Side-chain swaps in a nanobody against a bacterial phosphotyrosine protein phosphatase I domain

The starting design is a 119-residue nanobody (VHH) modelled against a short helix and the neighboring strand of a bacterial phosphotyrosine protein phosphatase I domain-containing protein. None of these binders has been made or assayed, so all structures and binding effects are predictions.

Target sequence: MTMDHAKVLFVCLHGSAKSLIAAEHFNRLAAARGLDARATSAGTEPDDAIPPHVTRGLAGDGIDVAGRRPRRPTPEEVEGAVAVVTFGCDLGALAARAPRVIRWDDVPAVSDDFPRARDAIVARVSGLLEDPTLRG

Starting nanobody: EVQLVESGGGLVKPGGSLRLSCAASGFTFSPESEFWFRQAPGKEREFVSAIYDGGRLEYADSVKGRFTISRDNAKNSLYLQMNSLRAEDTAVYYCVTLDERRRIIYVYWGQGTLVTVSS

This is the structural model for those sequences.
Amino acid sequence: MTMDHAKVLFVCLHGSAKSLIAAEHFNRLAAARGLDARATSAGTEPDDAIPPHVTRGLAGDGIDVAGRRPRRPTPEEVEGAVAVVTFGCDLGALAARAPRVIRWDDVPAVSDDFPRARDAIVARVSGLLEDPTLRG
Amino acid sequence: EVQLVESGGGLVKPGGSLRLSCAASGFTFSPESEFWFRQAPGKEREFVSAIYDGGRLEYADSVKGRFTISRDNAKNSLYLQMNSLRAEDTAVYYCVTLDERRRIIYVYWGQGTLVTVSS
Repeated sequence: MTMDHAKVLFVCLHGSAKSLIAAEHFNRLAAARGLDARATSAGTEPDDAIPPHVTRGLAGDGIDVAGRRPRRPTPEEVEGAVAVVTFGCDLGALAARAPRVIRWDDVPAVSDDFPRARDAIVARVSGLLEDPTLRG
Repeated sequence: EVQLVESGGGLVKPGGSLRLSCAASGFTFSPESEFWFRQAPGKEREFVSAIYDGGRLEYADSVKGRFTISRDNAKNSLYLQMNSLRAEDTAVYYCVTLDERRRIIYVYWGQGTLVTVSS
């Protein structure tokens, strides 16, 4: 059975912290495991830019996000995803376009403690990558 | 199995009214969000109306003031009252419901009911 690039969309309010961290670590872990899965990130009310402390924290993880800009999810991205993961934001009518939505409402604030929030996100991403129902 | 079955479509003249129903089986209509979407020939599916968790209603600009979404939980049914119908309302209408289990929201679509608005 062939699946066109399993795609996961991570969405938070501003698209510049939790969702970005999740997508970048998802892609890193998926590549390390040889999985044909990719993630992107978006915000329902996107910031103009990624906050410096997020850029610094991800650089400390070996991940370069320079030049990235937060953006809104499109209906096409949602429809093309095998799952949409939210961090306490409201997708509105876009939720109906996803095959399913996974709510990660309890991730610690990134601005309070980047390593703690990052570790909580990575743990959840690792579990997601092991879920065979998500991967089709 | 979860099933959503729309009914109430048909042929109607411009200015007329129709009431669409969506009966659900395999789950109780949750306080999670429910939607009507439509798809005109050759077009992409588009949002029509929603009842969100907590009861907030939303309508596409093109239908505001003409369409009313409602729900009857005792009958496990979702409705769309469509008034002042126009030719551009011609489409297959789909009900969509969200069912949350263990922080995962599953999305279910009905098979659709055809509404044709024509002289």

Numbering is sequential along each chain and follows no antibody scheme. The binder's CDR3 runs alongside the target strand, with binder R103, I105 and V107 pairing backbone to backbone with target R103, V101 and P99, respectively. Binder I104 and Y106 lie against target R100, and binder E100 forms a salt bridge with target R103.

The helix, chiefly target A93 and A96, rests among binder F35, F37, F47 and V96. Binder Y52 and W109 hydrogen-bond to its backbone, and binder R56 forms a salt bridge with target D90. Each mutant is built on and compared with the reference, meaning the best design so far, initially the starting nanobody.

Y52L, in CDR2, comes out far behind in the prediction. The tyrosine lies against target G92 and hydrogen-bonds to the backbone of target A93. Leucine's side chain cannot make that bond, a plausible cause, although the mutant has no reliable modelled placement to inspect.

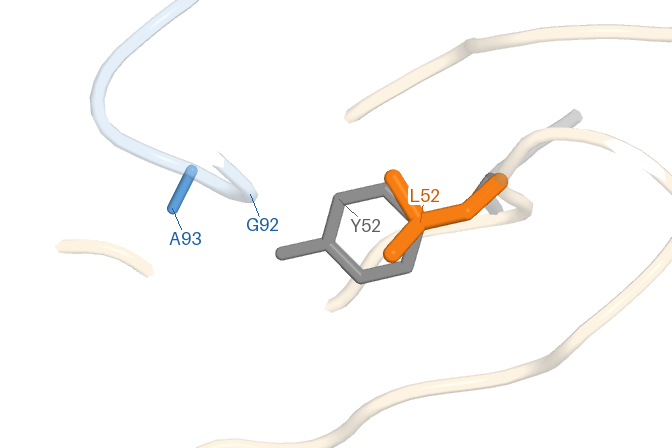
Y52L beside target G92 and A93, with the old side chain gray, the new one orange and target residues blue. Dashes in these pictures mark polar contacts in a single prediction; only those that persist from model to model count as bonds in the text.

With I104Q, in CDR3, predicted binding is weaker. Isoleucine rests against target R100 and I102, while glutamine keeps the I102 contact and hydrogen-bonds to R100. The new bond may not repay the loss of nonpolar surface. Binder E44 also comes near target E79, a like charge.

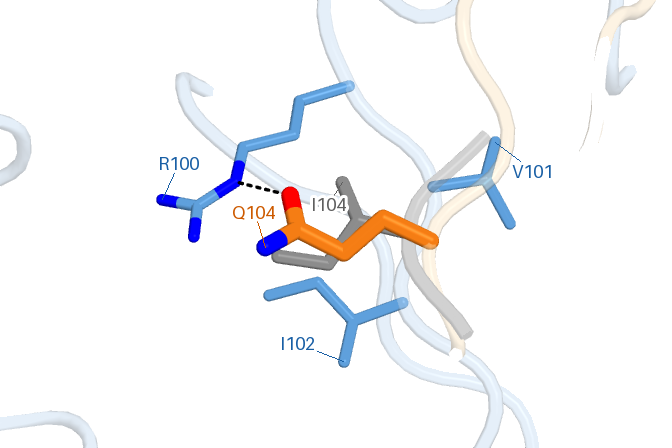
I104Q with target R100, V101 and I102.

Y52A is strongly disfavored by the calculation. Alanine lacks both the ring that covers target G92 and the hydroxyl that can reach the A93 backbone. The binder cannot be placed with confidence, so blaming these losses is an inference.

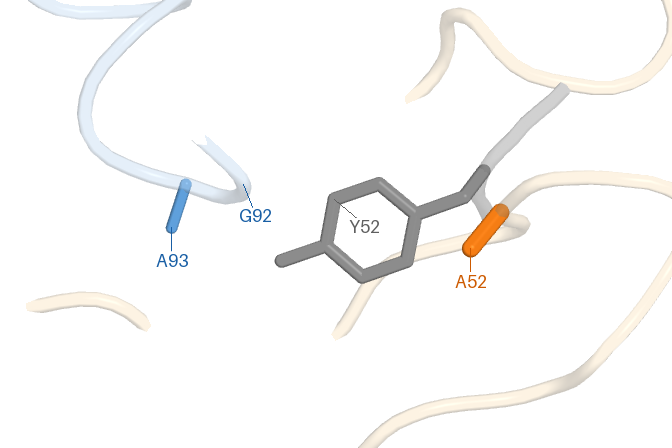
Y52A with target G92 and A93.

The CDR3 swap R103N comes out far ahead in the prediction and becomes the reference. Asparagine keeps the backbone pairing with target R103 and adds a hydrogen bond to that residue's backbone. Its short amide probably secures the strand pairing, and removing a positive charge beside a target arginine may also help. The gain comes despite the loss of the salt bridge from binder R56 to target D90.

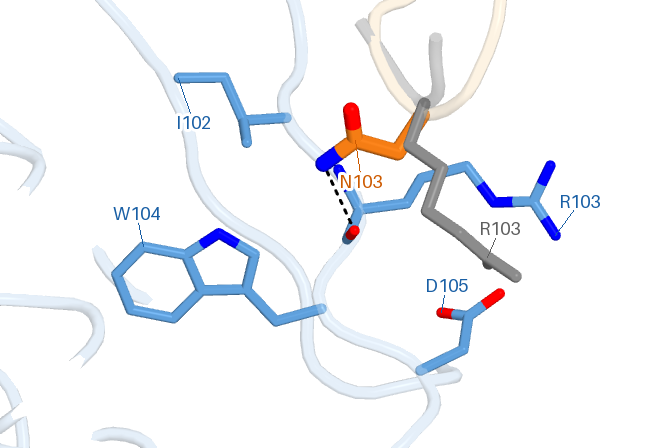
Binder R103N with target I102, R103, W104 and D105.

On the R103N background, I104Q is computed to be strongly unfavorable. Here isoleucine only grazes target R100, V101 and I102, and glutamine loses touch with I102. Binder N103 also loses its added hydrogen bond, and binder V96 its contact with target A96. A polar residue here seems to unsettle the surrounding interface.

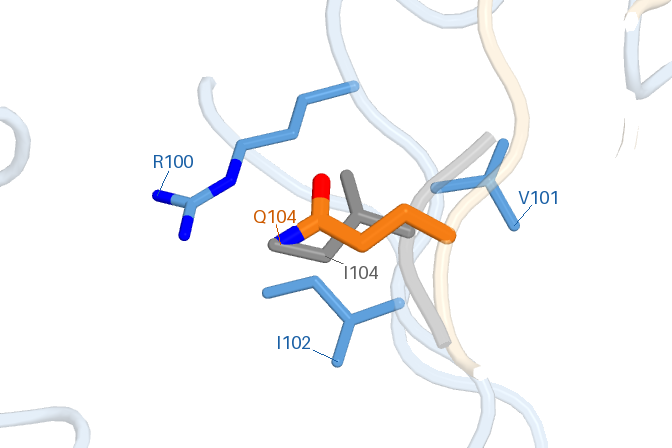
I104Q alongside target R100, V101 and I102.

The predicted effect of E100W, in CDR3, is large and negative. Glutamate lies against target R103 and forms a salt bridge with it, whereas the mutant yields no dependable binding arrangement. A bulky indole may fit poorly where a flexible polar side chain meets the arginine.

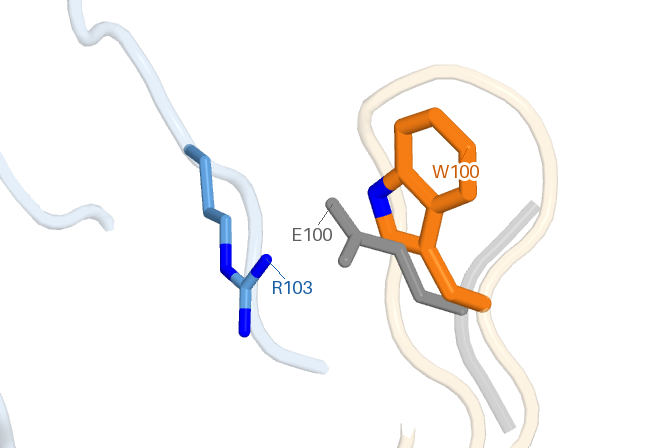
E100W with target R103.

E100Q leaves predicted binding about the same and is not kept. Glutamine trades the salt bridge for a hydrogen bond to target R103. The negative charge thus appears dispensable, which suggests that tryptophan's problem is its size or its poor fit as a polar partner.

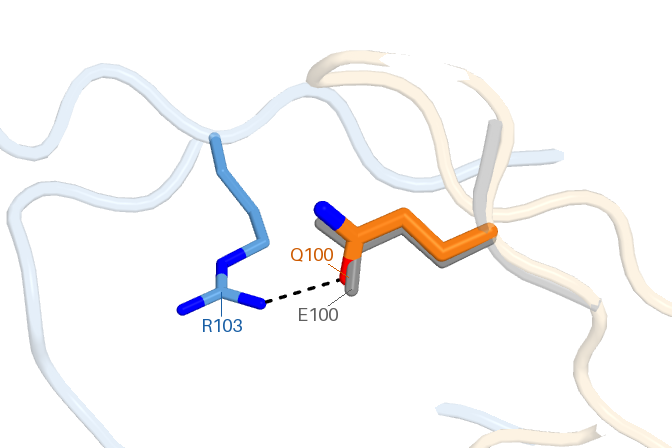
E100Q with target R103.

I104V comes out level with the reference in the prediction, so isoleucine stays. Valine settles against target R100 and I102. Binder Y106 and V107 gain contacts with target R100 and A98, respectively, while binder E100 loses its packing against target R103. A smaller branched hydrophobe evidently serves as well here.

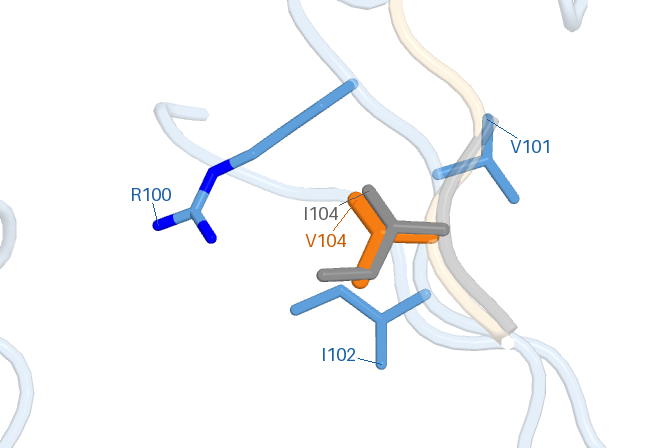
I104V with target R100, V101 and I102.

The calculation is indifferent to R102G, in CDR3, and the reference stands. Neither arginine nor glycine touches the target consistently, which probably explains the tolerance. Elsewhere, binder L98 gains a contact with target A95 and binder E44 approaches the like-charged target E79, with no evident net effect.

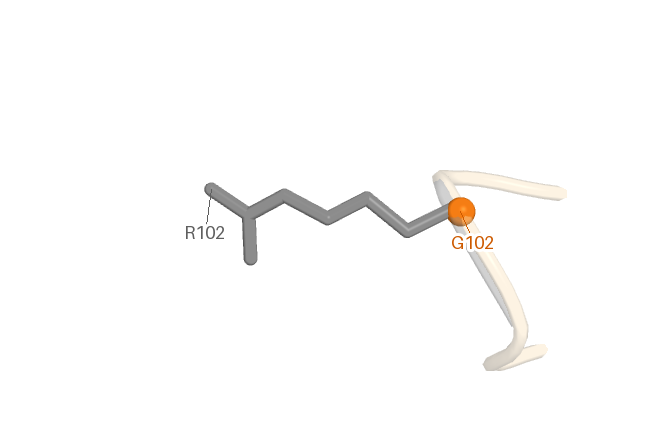
R102G, with no target residue near enough to draw.

E32Q, in CDR1, is computed to be about neutral and is not carried forward. Glutamate only brushes target R103, and glutamine has no lasting contact, so there seems to be little to lose.

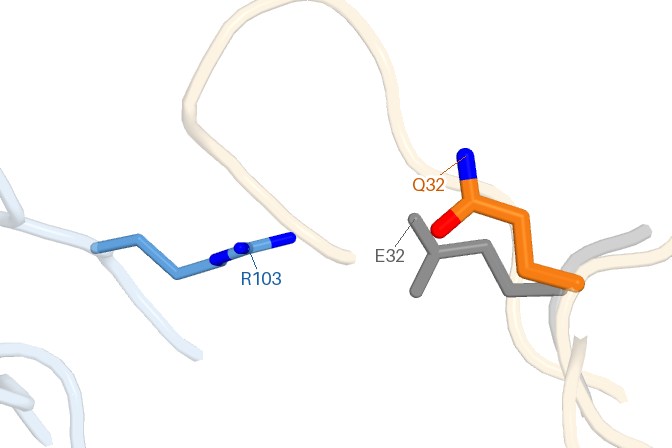
E32Q with target R103.

Predicted binding is much weaker with Y52H. Histidine still covers target G92 but lacks the hydrogen bond to the A93 backbone, and a new salt bridge between binder E32 and target R103 does not compensate. Together with the leucine and alanine mutants, this points to tyrosine's hydroxyl and reach as the important features.

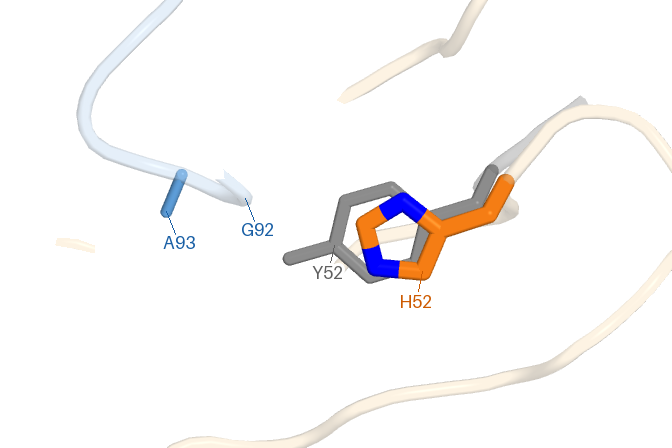
Y52H with target G92 and A93.

F35V, in CDR1, is disfavored by the calculation. Phenylalanine presses against target A93 and A96, whereas valine just reaches A96. Alanines project very little from a helix, so the binder probably has to supply the bulk that closes the gap.

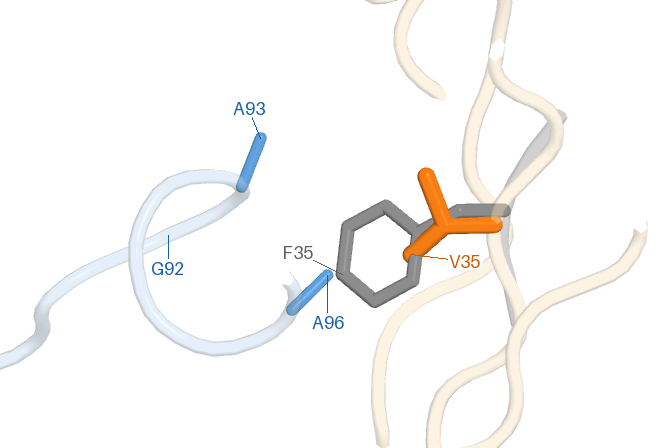
F35V with target G92, A93 and A96.

V107Y, in CDR3, falls far behind in the prediction. In the reference, valine contacts target A96. Tyrosine touches target A95, A96 and V101 and makes a backbone hydrogen bond with P99, and binder I104 and Y106 gain contacts too. However, binder V96, E100 and I105 lose their packing against target A96, R103 and V101, respectively. The large ring may displace its neighbors, though the contacts alone do not explain so large a drop.

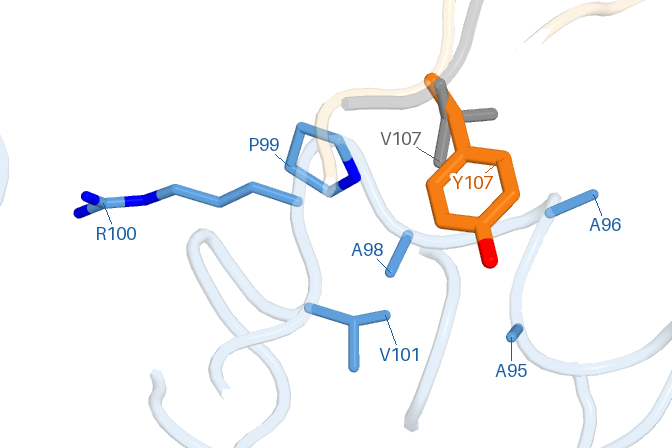
V107Y with target A95, A96, P99, V101 and their neighbors.

E32K makes no appreciable difference to predicted binding, and glutamate is retained. Lysine gives up the faint contact with target R103 and finds no steady partner. Since even a charge reversal is tolerated, this position appears peripheral.

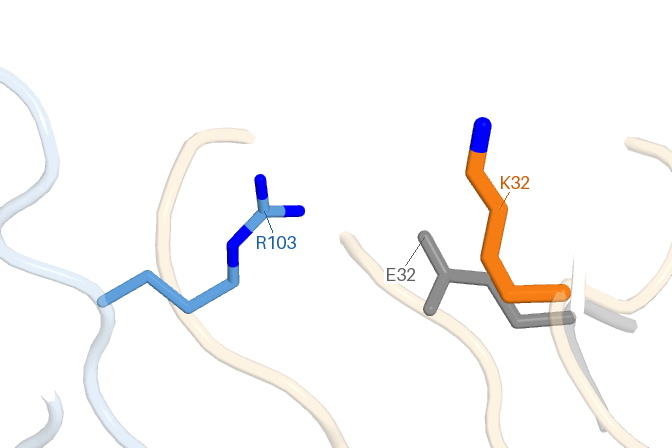
E32K with target R103.

V107P is computed to be favorable and joins the reference. Proline keeps valine's contact with target A96 and adds A98 and P99. Binder R56 regains its salt bridge with target D90, while binder L98 and I104 settle against target A95 and I102, respectively. The compact ring may suit the turn between the target's helix and strand, and it may also stiffen CDR3 in a useful shape.

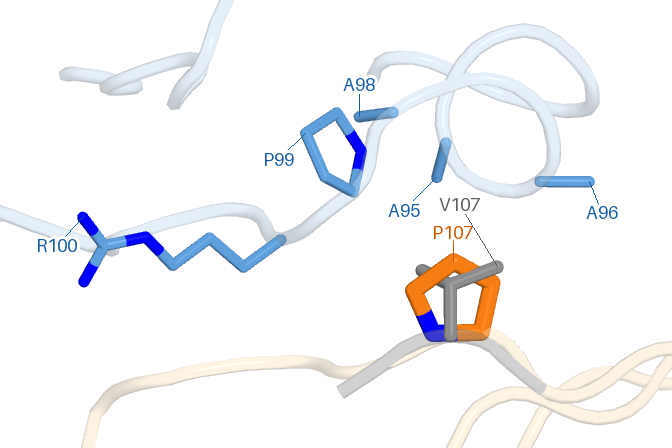
V107P with target A95, A96, A98, P99 and R100.

The best design overall is R103N/V107P. Its predicted binding is much stronger than that of the starting nanobody, and its interface is modelled with confidence.

Final nanobody: EVQLVESGGGLVKPGGSLRLSCAASGFTFSPESEFWFRQAPGKEREFVSAIYDGGRLEYADSVKGRFTISRDNAKNSLYLQMNSLRAEDTAVYYCVTLDERRNIIYPYWGQGTLVTVSS

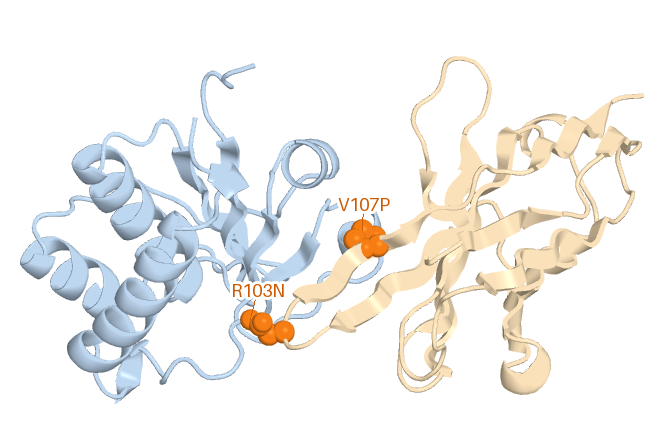
The whole final complex, with the target pale blue, the binder pale orange and the side chains of R103N/V107P as orange spheres.

Against this target, the predictions favor a binder that pairs CDR3 with the exposed strand and surrounds the alanine-rich helix with aromatic side chains. Along the strand, they favor asparagine at binder position 103 to bond with the target backbone, isoleucine or valine at 104, and glutamate or glutamine at 100 to meet target R103. Around the helix, they favor tyrosine at binder position 52 for its hydrogen bond, phenylalanine at 35 for its bulk, and a compact proline at 107. Binder F37, F47, I105 and W109 also make contacts, but their preferences remain unexplored.

The swaps to avoid, by the same predictions, are those that remove binder Y52's hydrogen bond, shrink F35, put a polar glutamine at 104, or place a large aromatic at 100 or 107. Binder positions 32 and 102 tolerate the swaps tried but show no computed gain.